# Antibody Fv variants against a cyanobacterial DUF2087 protein

The target was a DUF2087 domain-containing protein from Cyanophyceae.

Target sequence: MANSKLETWENKVLKSYLDGIKIIRIPASRKKRFVVLRWLVRKFEPDLIYKESQVNEIISVHHSDFATLRRELIGYQLMERENSMYWRLPASLWKSENEIMQHRI

Starting Fv, with the heavy chain (HC) and light chain (LC) each numbered sequentially: VH: QVQLVQSGAEVKKPGASVKVSCKASGYTFTKDVMHWVRQAPGQGLEWMGYIIPKYNDAKYHQNFKDRVTMTRDTSISTAYMELSRLRSDDTAVYYCARGNRKSGSHLLLDYWGQGTTVTVSS VL: DIVMSQSPSSLSASVGDRVTITCKSSQSLYISINGKNYLAWYQQKPGKSPKLLIYWASSLQSGVPDRFSGSGSGTDFTLTISSLQPEDFATYYCQQYRSGATFGQGTKLEIK

A model of the two together, with the target as the first chain:
């Protein structure tokens, strides 16, 4: 068996945009932003349901612009919202990198 | 008013598969999750996993993930659980149960079906 | 998996008695963002499906008699029946619902 685990491009993005638990800045590139958002959404428990204020509180730990990041989590279909309640979508339903790039326009 | 009605009892031989159905009524089937829980004779409750009917997407407990498939048909508000490569220790009552979103989690089971007895014997 | 342990495995009591059943989890069920413990209790009578009694450790489900109560936090939880009735003969299960779903092994309550 080949021992060929390589550092992924995604890990390089995270190293560039994170300092510990803080997001240094929101990436301008959709591809890089998606990587940071997938890291962020993992701060939510997969089966729990959150009020908007609780979503804001969780995001605030990582970046002060919680309103932008909250909207981006919905827009990238990493979370879903209904009746002012939020939940994380299962990783099996997250869009692929190719799907995100197709909607870049 | 919420009701979960399951298919009837099954007798199977080892190595076969069984598919249990659970028809939901009294709520919007695609807005909640459906769990499957089994109970061997004289034993406790064992969680098997859930399906999200809106997306046809399932999460399985590790003990079952190689043998269980959970599906649904939204046109008839029905969830299904199929267990393959049956063994005698799969003899149990199999329940469907609704995951109630209102208590802050998909994992709280507020309404249960009547149960389906599956007997696996030589 | 978060492991759930109940005690006792069984007990006998008389109508009118106060009974307690305990449940311990291998990990804390408390989530600080909402201040809730993700612990539920179910009742199952012989030949019947389980019925939800208590959620969030201490909140009573609609239609459940107020002689049932829940308490505890973190890893240690208790179900109390303040004055046992004949219809309370059943097996009781705790369930964690913080991460996946895991049930305790059950406590069979027999009435003398």
């Amino acid at each position: 068996m080949a021992n060929s685990k390589l550092e992924t491009w995604e890990n390089k993005v995270l190293k560039s945009y994170l300092d510990g638990i803080k997001i240094i800045r929101i990436p301008a590139s959709r591809k890089k932003r998606f990587v940071v958002l997938r890291w962020l959404v993992r701060k939510f428990e997969p089966d729990l349901i959150y009020k908007e204020s609780q979503v804001n509180e969780i995001i605030s730990v990582h970046h002060s612009d919680f309103a932008t990041l909250r909207r981006e989590l919905i827009g990238y279909q990493l979370m879903e919202r209904e009746n002012s309640m939020y939940w994380r979508l299962p990783a099996s339903l997250w869009k692929s990198e190719n799907e995100i790039m197709q909607h870049r326009i | 008013q919420v009701q979960l009605v399951q298919s009837g009892a099954e007798v199977k031989k080892p190595g076969a598969s069984v598919k249990v159905s659970c028809k939901a009524s009294g709520y919007t089937f695609t807005k909640d999750v459906m769990h499957w829980v089994r109970q061997a004779p004289g034993q406790g409750l064992e969680w098997m996993g859930y399906i999200i009917p809106k997306y046809n997407d399932a999460k399985y407990h590790q003990n079952f993930k190689d043998r269980v498939t959970m599906t649904r048909d939204t046109s008839i508000s029905t969830a299904y659980m199929e267990l393959s490569r049956l063994r005698s220790d799969d003899t149990a009552v199999y329940y469907c149960a609704r995951g109630n979103r209102k208590s802050g989690s998909h994992l709280l089971l507020d309404y249960w079906g009547q149960g389906t007895t599956v007997t696996v014997s030589s | 998996d978060i492991v759930m342990s109940q005690s006792p495995s069984s007990l006998s009591a008389s109508v009118g008695d106060r009974v307690t059943i305990t449940c311990k989890s291998s990990q804390s069920l408390y989530i600080s963002i909402n201040g809730k413990n993700y612990l539920a209790w179910y009742q199952q009578k012989p030949g019947k499906s389980p019925k939800l009694l208590i959620y969030w450790a201490s909140s009573l489900q609609s239609g459940v008699p107020d002689r049932f109560s829940g308490s505890g936090s973190g890893t240690d939880f208790t179900l109390t029946i303040s004055s046992l009735q004949p219809e309370d003969f059943a097996t009781y299960y705790c369930q964690q619902y913080r991460s996946g779903a895991t049930f305790g092994q059950g406590t069979k309550l027999e009435i003398k």

All structures and binding effects reported here were computed, and none was measured.

1. The HC G104N mutant looked like a large step backward in predicted binding, and the starting Fv remained the parent sequence. HC G104, in CDR-H3, had formed a backbone-to-backbone hydrogen bond with target I49. The variant could not be placed reliably on the target, so its contacts were unknown. Glycine may have allowed a close approach or a backbone conformation that asparagine could not match.

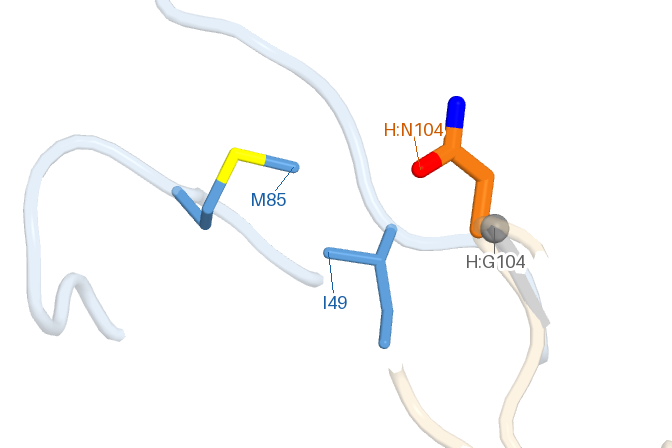
HC G104N beside target I49 and M85, with the old residue in gray, the new side chain in orange and target residues in blue. Throughout, dashed lines are the polar contacts of just the one model drawn; the text goes by what most predictions agree on, which may be fewer bonds.

2. For the HC L107R variant, binding was expected to be far weaker than that of the parent sequence. The CDR-H3 leucine had packed against target D47, whereas the variant gave no dependable binding geometry. Although arginine can pair with aspartate, its long side chain may not have fitted the available space.

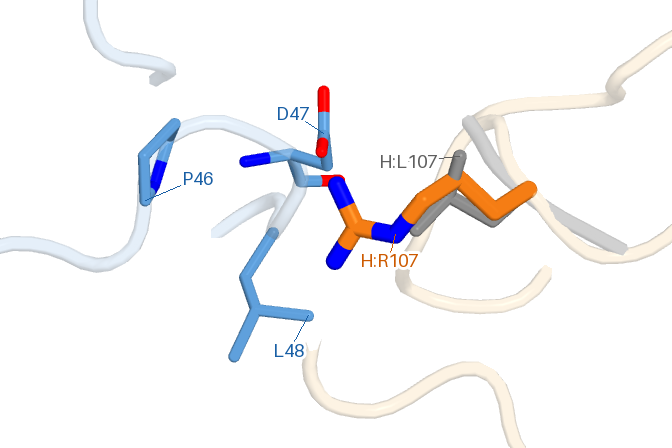
HC L107R, superimposed on the parent's pose, with target P46, D47 and L48.

3. HC Y55W appeared detrimental to predicted binding. The CDR-H2 tyrosine had hydrogen-bonded to target E80 and rested against target L89 and L93. The variant's position on the target was uncertain, but tryptophan lacks the hydroxyl and has a larger ring system, and either difference could have disturbed this arrangement.

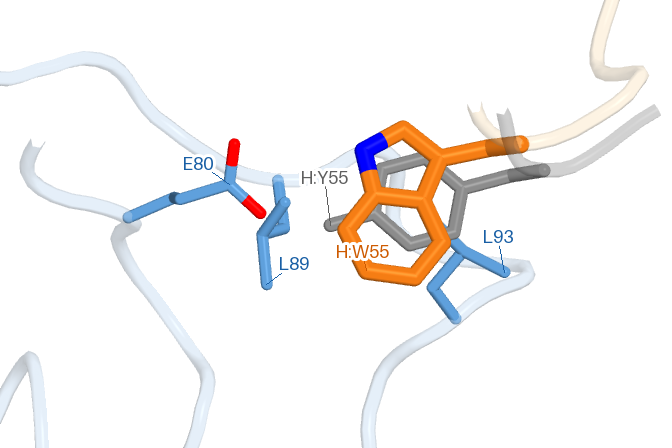
HC Y55W with target E80, L89 and L93.

4. The computed effect of LC N34R on binding, judged against the parent sequence, was a large reduction. The CDR-L1 asparagine had only grazed target Q54, so there was little direct contact to lose. No reliable complex emerged for the variant, leaving arginine's charge or length as a possible but unconfirmed cause.

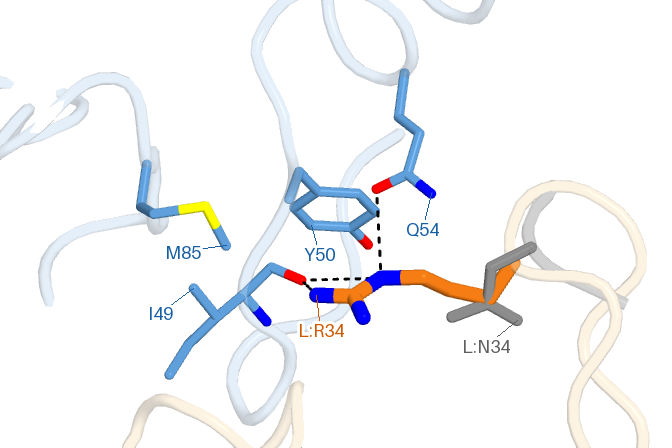
LC N34R with target I49, Y50, Q54 and M85.

5. The HC D57Y mutant looked like an improvement in predicted binding and became the parent sequence. The CDR-H2 aspartate had hydrogen-bonded to target S92 and packed against target L93. Tyrosine instead lay against target P90, which lost its contact with HC I52. Aromatic rings pack well on proline, and removing a negative charge may also have helped at a site rich in acidic residues.

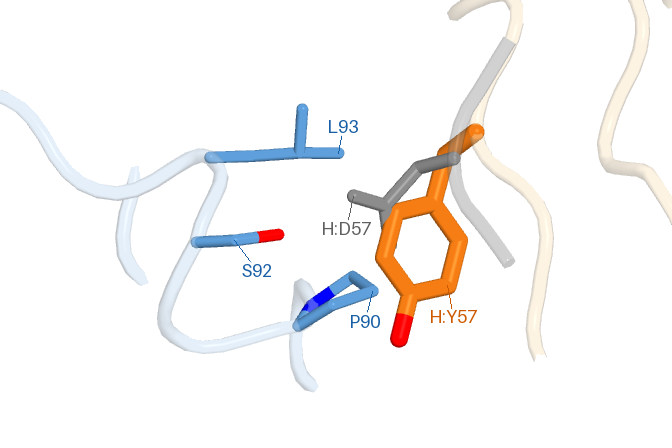
HC D57Y with target P90, S92 and L93.

6. For the HC Y50F variant, binding was expected to be weaker than the parent's. The CDR-H2 tyrosine had both packed against and hydrogen-bonded to target D47, while phenylalanine made no persistent target contact. Target D47 also lost its backbone hydrogen bond with HC H106, although it gained a bond from the LC G100 backbone. Because only a hydroxyl was removed, that group probably helped hold the aspartate in position.

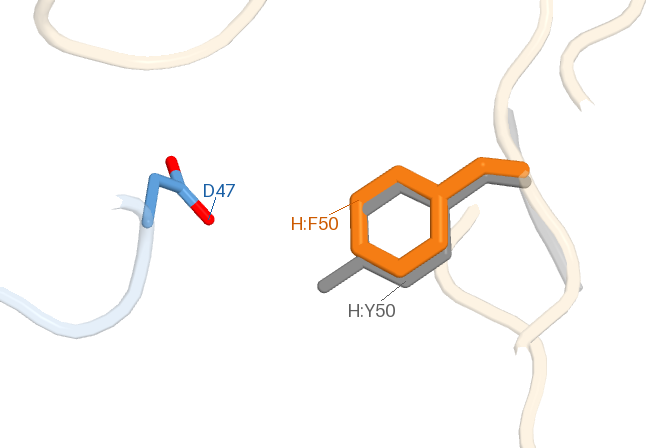
HC Y50F with target D47.

7. HC Y57K appeared detrimental to modelled binding. Lysine gave up the tyrosine's contact with target P90 and packed against target L93, while HC I52 returned to the proline. This resembled the earlier arrangement with aspartate. Since residues of either charge ranked below tyrosine, ring packing seemed a likelier source of its advantage than charge removal alone.

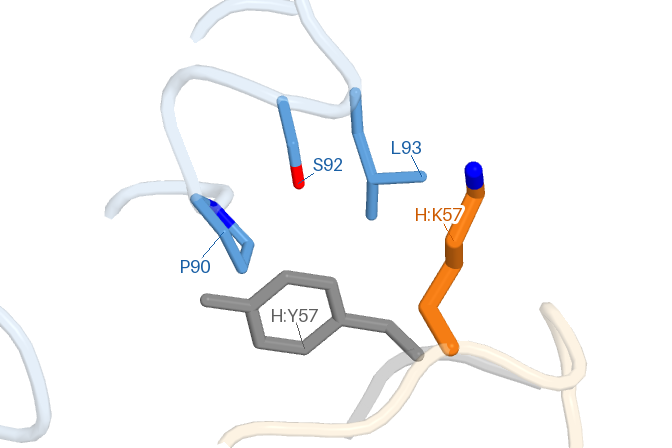
HC Y57K with target P90, S92 and L93.

8. The predicted effect of HC Y50R on binding, relative to the parent sequence, was a reduction. Arginine replaced the tyrosine's hydrogen bond and packing at target D47 with a salt bridge, but HC K59 lost its own bridge to that residue. The two cations may have competed for one carboxylate, so that the ring's contacts were lost with no net gain in ion pairs.

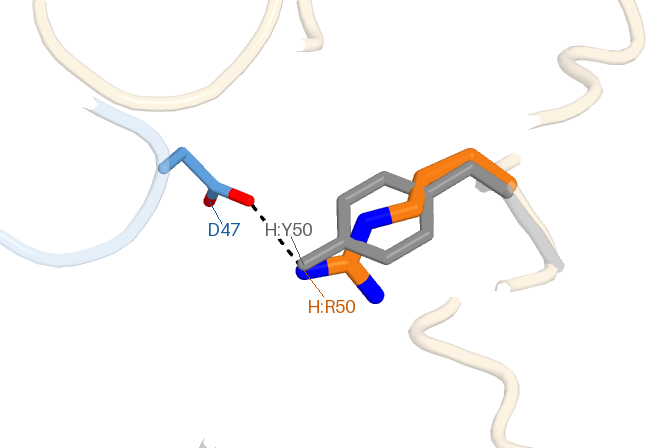
HC Y50R with target D47.

9. The LC R98K mutant looked essentially unchanged in predicted binding and was not carried forward. The CDR-L3 arginine had formed a salt bridge with target E45, whereas lysine only brushed target L48. That bridge evidently contributed little, as is often the case for ion pairs that compete with water.

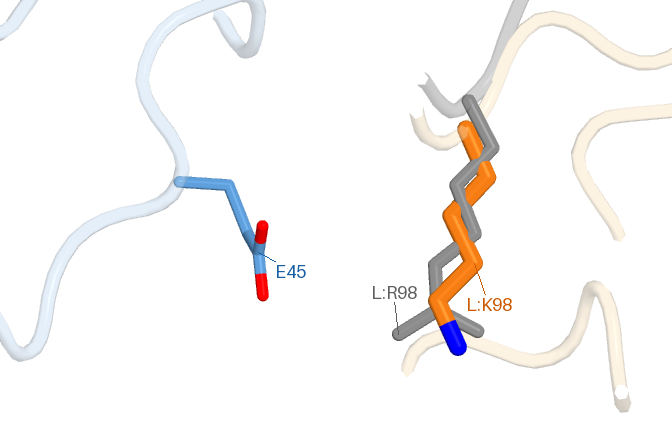
LC R98K with target E45.

10. For the HC K54N variant, binding was expected to fall below that of the parent sequence. The CDR-H2 lysine had formed a salt bridge with target E80, which the shorter, neutral asparagine scarcely reached. Unlike the bridge to target E45, this pairing seemed to matter, probably requiring both length and positive charge.

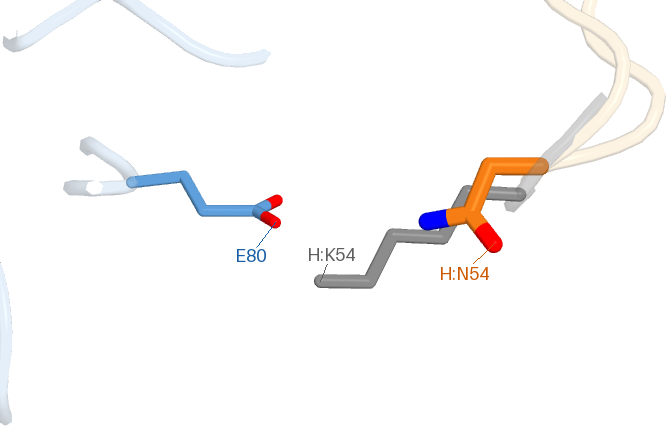
HC K54N with target E80.

11. HC S105R appeared strongly detrimental to predicted binding. The CDR-H3 serine had hydrogen-bonded to the backbone of target D47, but arginine found no stable partner on the target. The backbone-to-backbone bonds from HC G104 to target I49 and from HC H106 to target D47 both disappeared, as did the packing of HC Y50 on that aspartate. New hydrogen bonds from HC H106 to the target D47 backbone and from the LC I33 backbone to target Q54 did not compensate. The bulky side chain probably pushed the loop out of register.

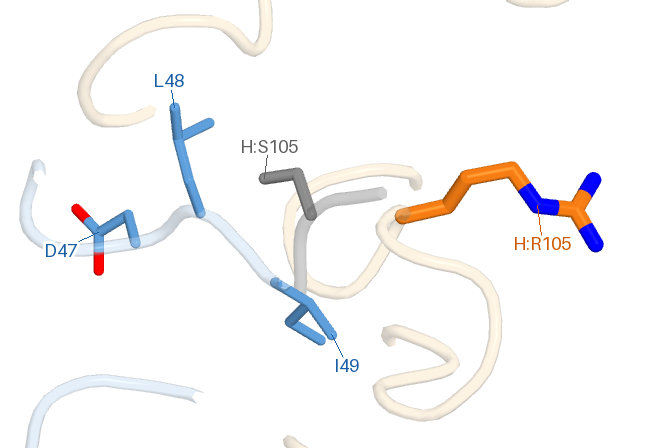
HC S105R with target D47, L48 and I49.

12. The modelled effect of HC R101L on binding, judged against the parent sequence, was a reduction. This CDR-H3 arginine had packed against target I49 and W87 and formed a salt bridge with target E82. Leucine retained only the isoleucine contact. Arginine's long chain and flat, charged tip suit a patch with both aromatic and acidic residues, although the variant did not show which loss mattered more.

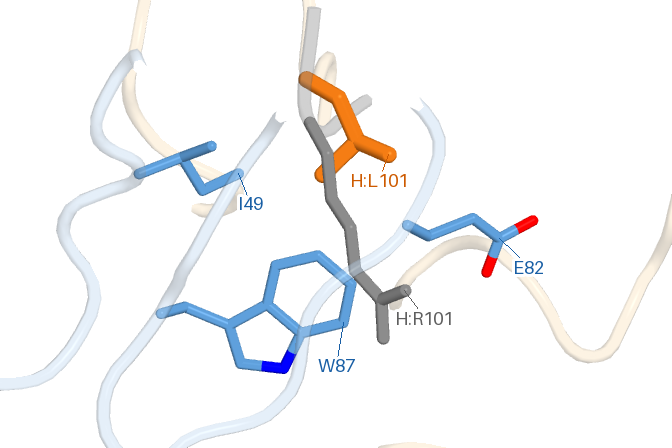
HC R101L with target I49, E82 and W87.

13. The LC N34F mutant looked like a gain in predicted binding, and the mutation joined HC D57Y in the parent sequence. Where asparagine had made marginal contact with target Q54, phenylalanine packed against target L48, Y50 and Q54. A neutral ring probably suited this largely nonpolar patch, which would also account for the poor result with arginine.

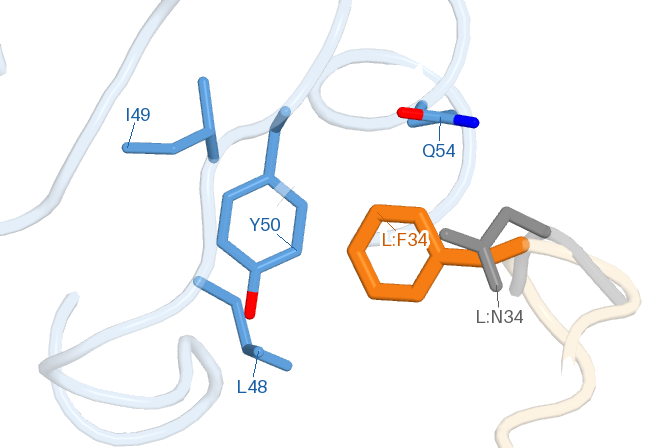
LC N34F with target L48, I49, Y50 and Q54.

14. For the HC L107N variant, binding was expected to be stronger than the parent's, and it became the new parent sequence. Asparagine preserved the leucine's packing against target D47 and added a hydrogen bond to it. The LC G100 backbone also gained a hydrogen bond to that aspartate, and HC K54 gained a salt bridge with target E82. Taken with the arginine result, this suggested that the position favored a compact hydrogen-bond donor.

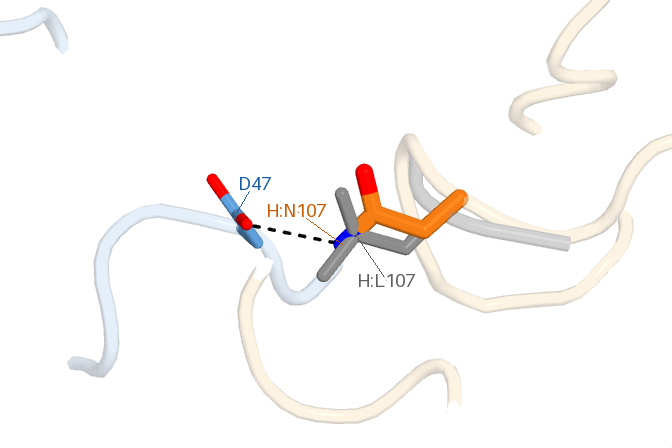
HC L107N with target D47.

15. LC F34L appeared inconsequential for predicted binding, and phenylalanine was retained. Leucine kept the contacts with target Y50 and Q54 but not with target L48. Elsewhere, HC H106 gained packing against target I49, while HC K54 lost its bridge to target E82 and LC I33 its contact with target Q54. A smaller hydrophobic residue thus seemed sufficient here.

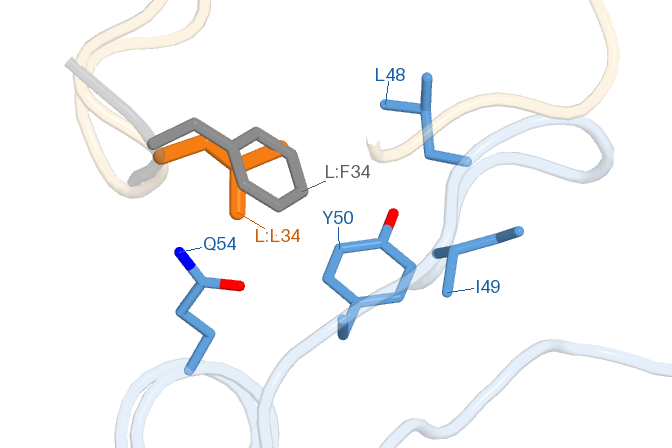
LC F34L with target L48, I49, Y50 and Q54.

16. The computed effect of HC H106R on binding was neutral, and the parent sequence was kept. At this CDR-H3 position, histidine and arginine both packed against target D47 and made the same backbone-to-backbone hydrogen bond with it. HC R101 regained its bridge to target E82, by then absent from the parent, without evident benefit. Reliance on main-chain atoms may have explained the tolerance.

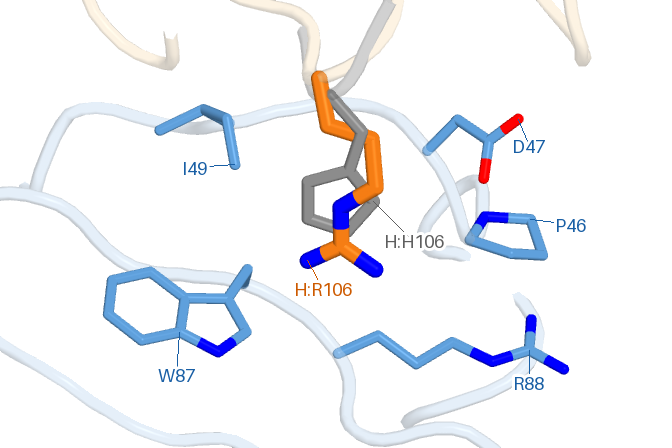
HC H106R with target P46, D47, I49, W87 and R88.

17. The LC F34M mutant looked equivalent to the parent sequence in predicted binding and was not adopted. Methionine covered target L48 and Y50 but lacked the ring's contact with target Q54. As with leucine, HC H106 gained packing against target I49 and HC K54 lost its bridge to target E82. All three hydrophobic residues contacted target Y50, suggesting that nonpolar coverage counted for more than aromaticity.

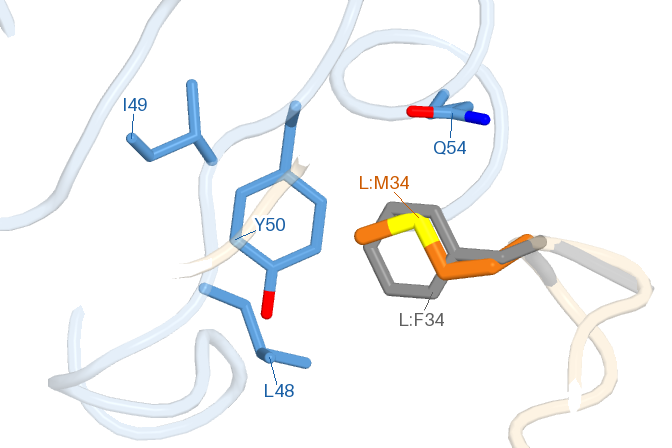
LC F34M with target L48, I49, Y50 and Q54.

18. For the LC Y97R variant, binding was expected to be far weaker than that of the parent sequence. The CDR-L3 tyrosine had touched target L48 only lightly, and arginine made no lasting target contact. Nevertheless, HC G104 lost its backbone bond with target I49, and HC H106 lost both its backbone bond and its packing with target D47. The tyrosine may therefore have acted indirectly, by supporting CDR-H3 in its binding conformation.

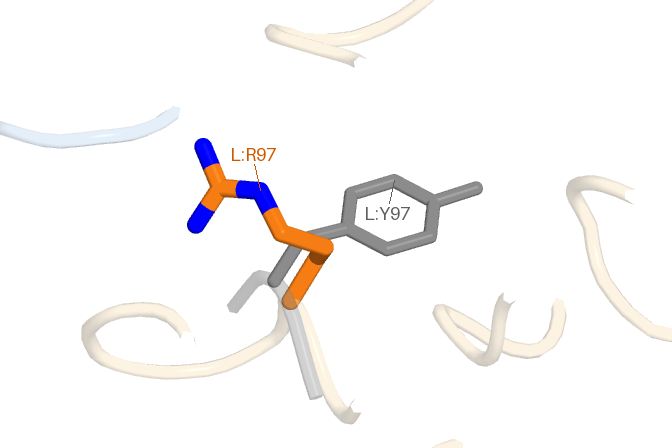
LC Y97R, with no target residue near enough to be shown.

The best design overall was HC D57Y + HC L107N + LC N34F. Its predicted binding was far better than that of the starting Fv, and its interface was modelled with confidence.

Final sequence: VH: QVQLVQSGAEVKKPGASVKVSCKASGYTFTKDVMHWVRQAPGQGLEWMGYIIPKYNYAKYHQNFKDRVTMTRDTSISTAYMELSRLRSDDTAVYYCARGNRKSGSHNLLDYWGQGTTVTVSS VL: DIVMSQSPSSLSASVGDRVTITCKSSQSLYISIFGKNYLAWYQQKPGKSPKLLIYWASSLQSGVPDRFSGSGSGTDFTLTISSLQPEDFATYYCQQYRSGATFGQGTKLEIK

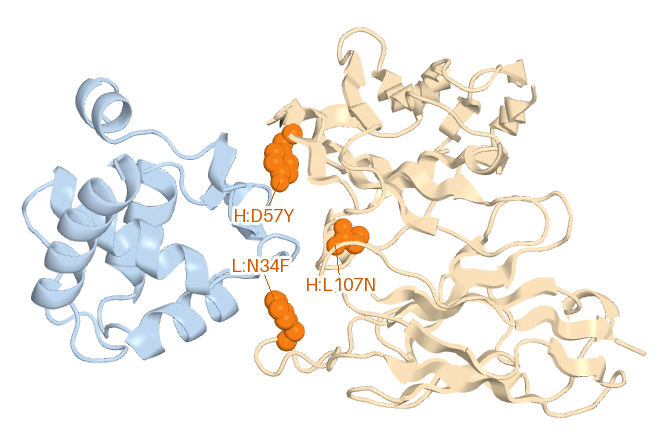
The whole final complex, with the target in pale blue, the binder in pale orange and side chains that differ from the start as orange spheres.

The predictions favored a binder that surrounded target D47 with hydrogen-bond donors and paired with the backbone of its loop. Tyrosine at HC 50, asparagine at HC 107, lysine at HC 59 and the LC G100 backbone all engaged this aspartate, while HC G104 and HC H106 bonded to the main chain of target I49 and D47, respectively. That pairing was best served by glycine at HC 104, serine at HC 105 and a supporting tyrosine at LC 97. HC 106 accepted either histidine or arginine.

Around this center, the predictions favored tyrosine at HC 57 against target P90, and phenylalanine, leucine or methionine at LC 34 against target Y50. Target E80 was best matched by lysine at HC 54 and tyrosine at HC 55, and target I49 and W87 by arginine at HC 101. The salt bridge from LC R98 to target E45 seemed dispensable.

The predictions disfavored removing the HC Y50 hydroxyl, enlarging HC Y55 to tryptophan, or replacing HC K54 or HC R101 with shorter, neutral residues. Despite the site's many acidic residues, added positive charge brought no predicted gain: arginine at HC 50 and lysine at HC 57 weakened modelled binding, and arginine at HC 105, HC 107, LC 34 or LC 97 weakened it greatly.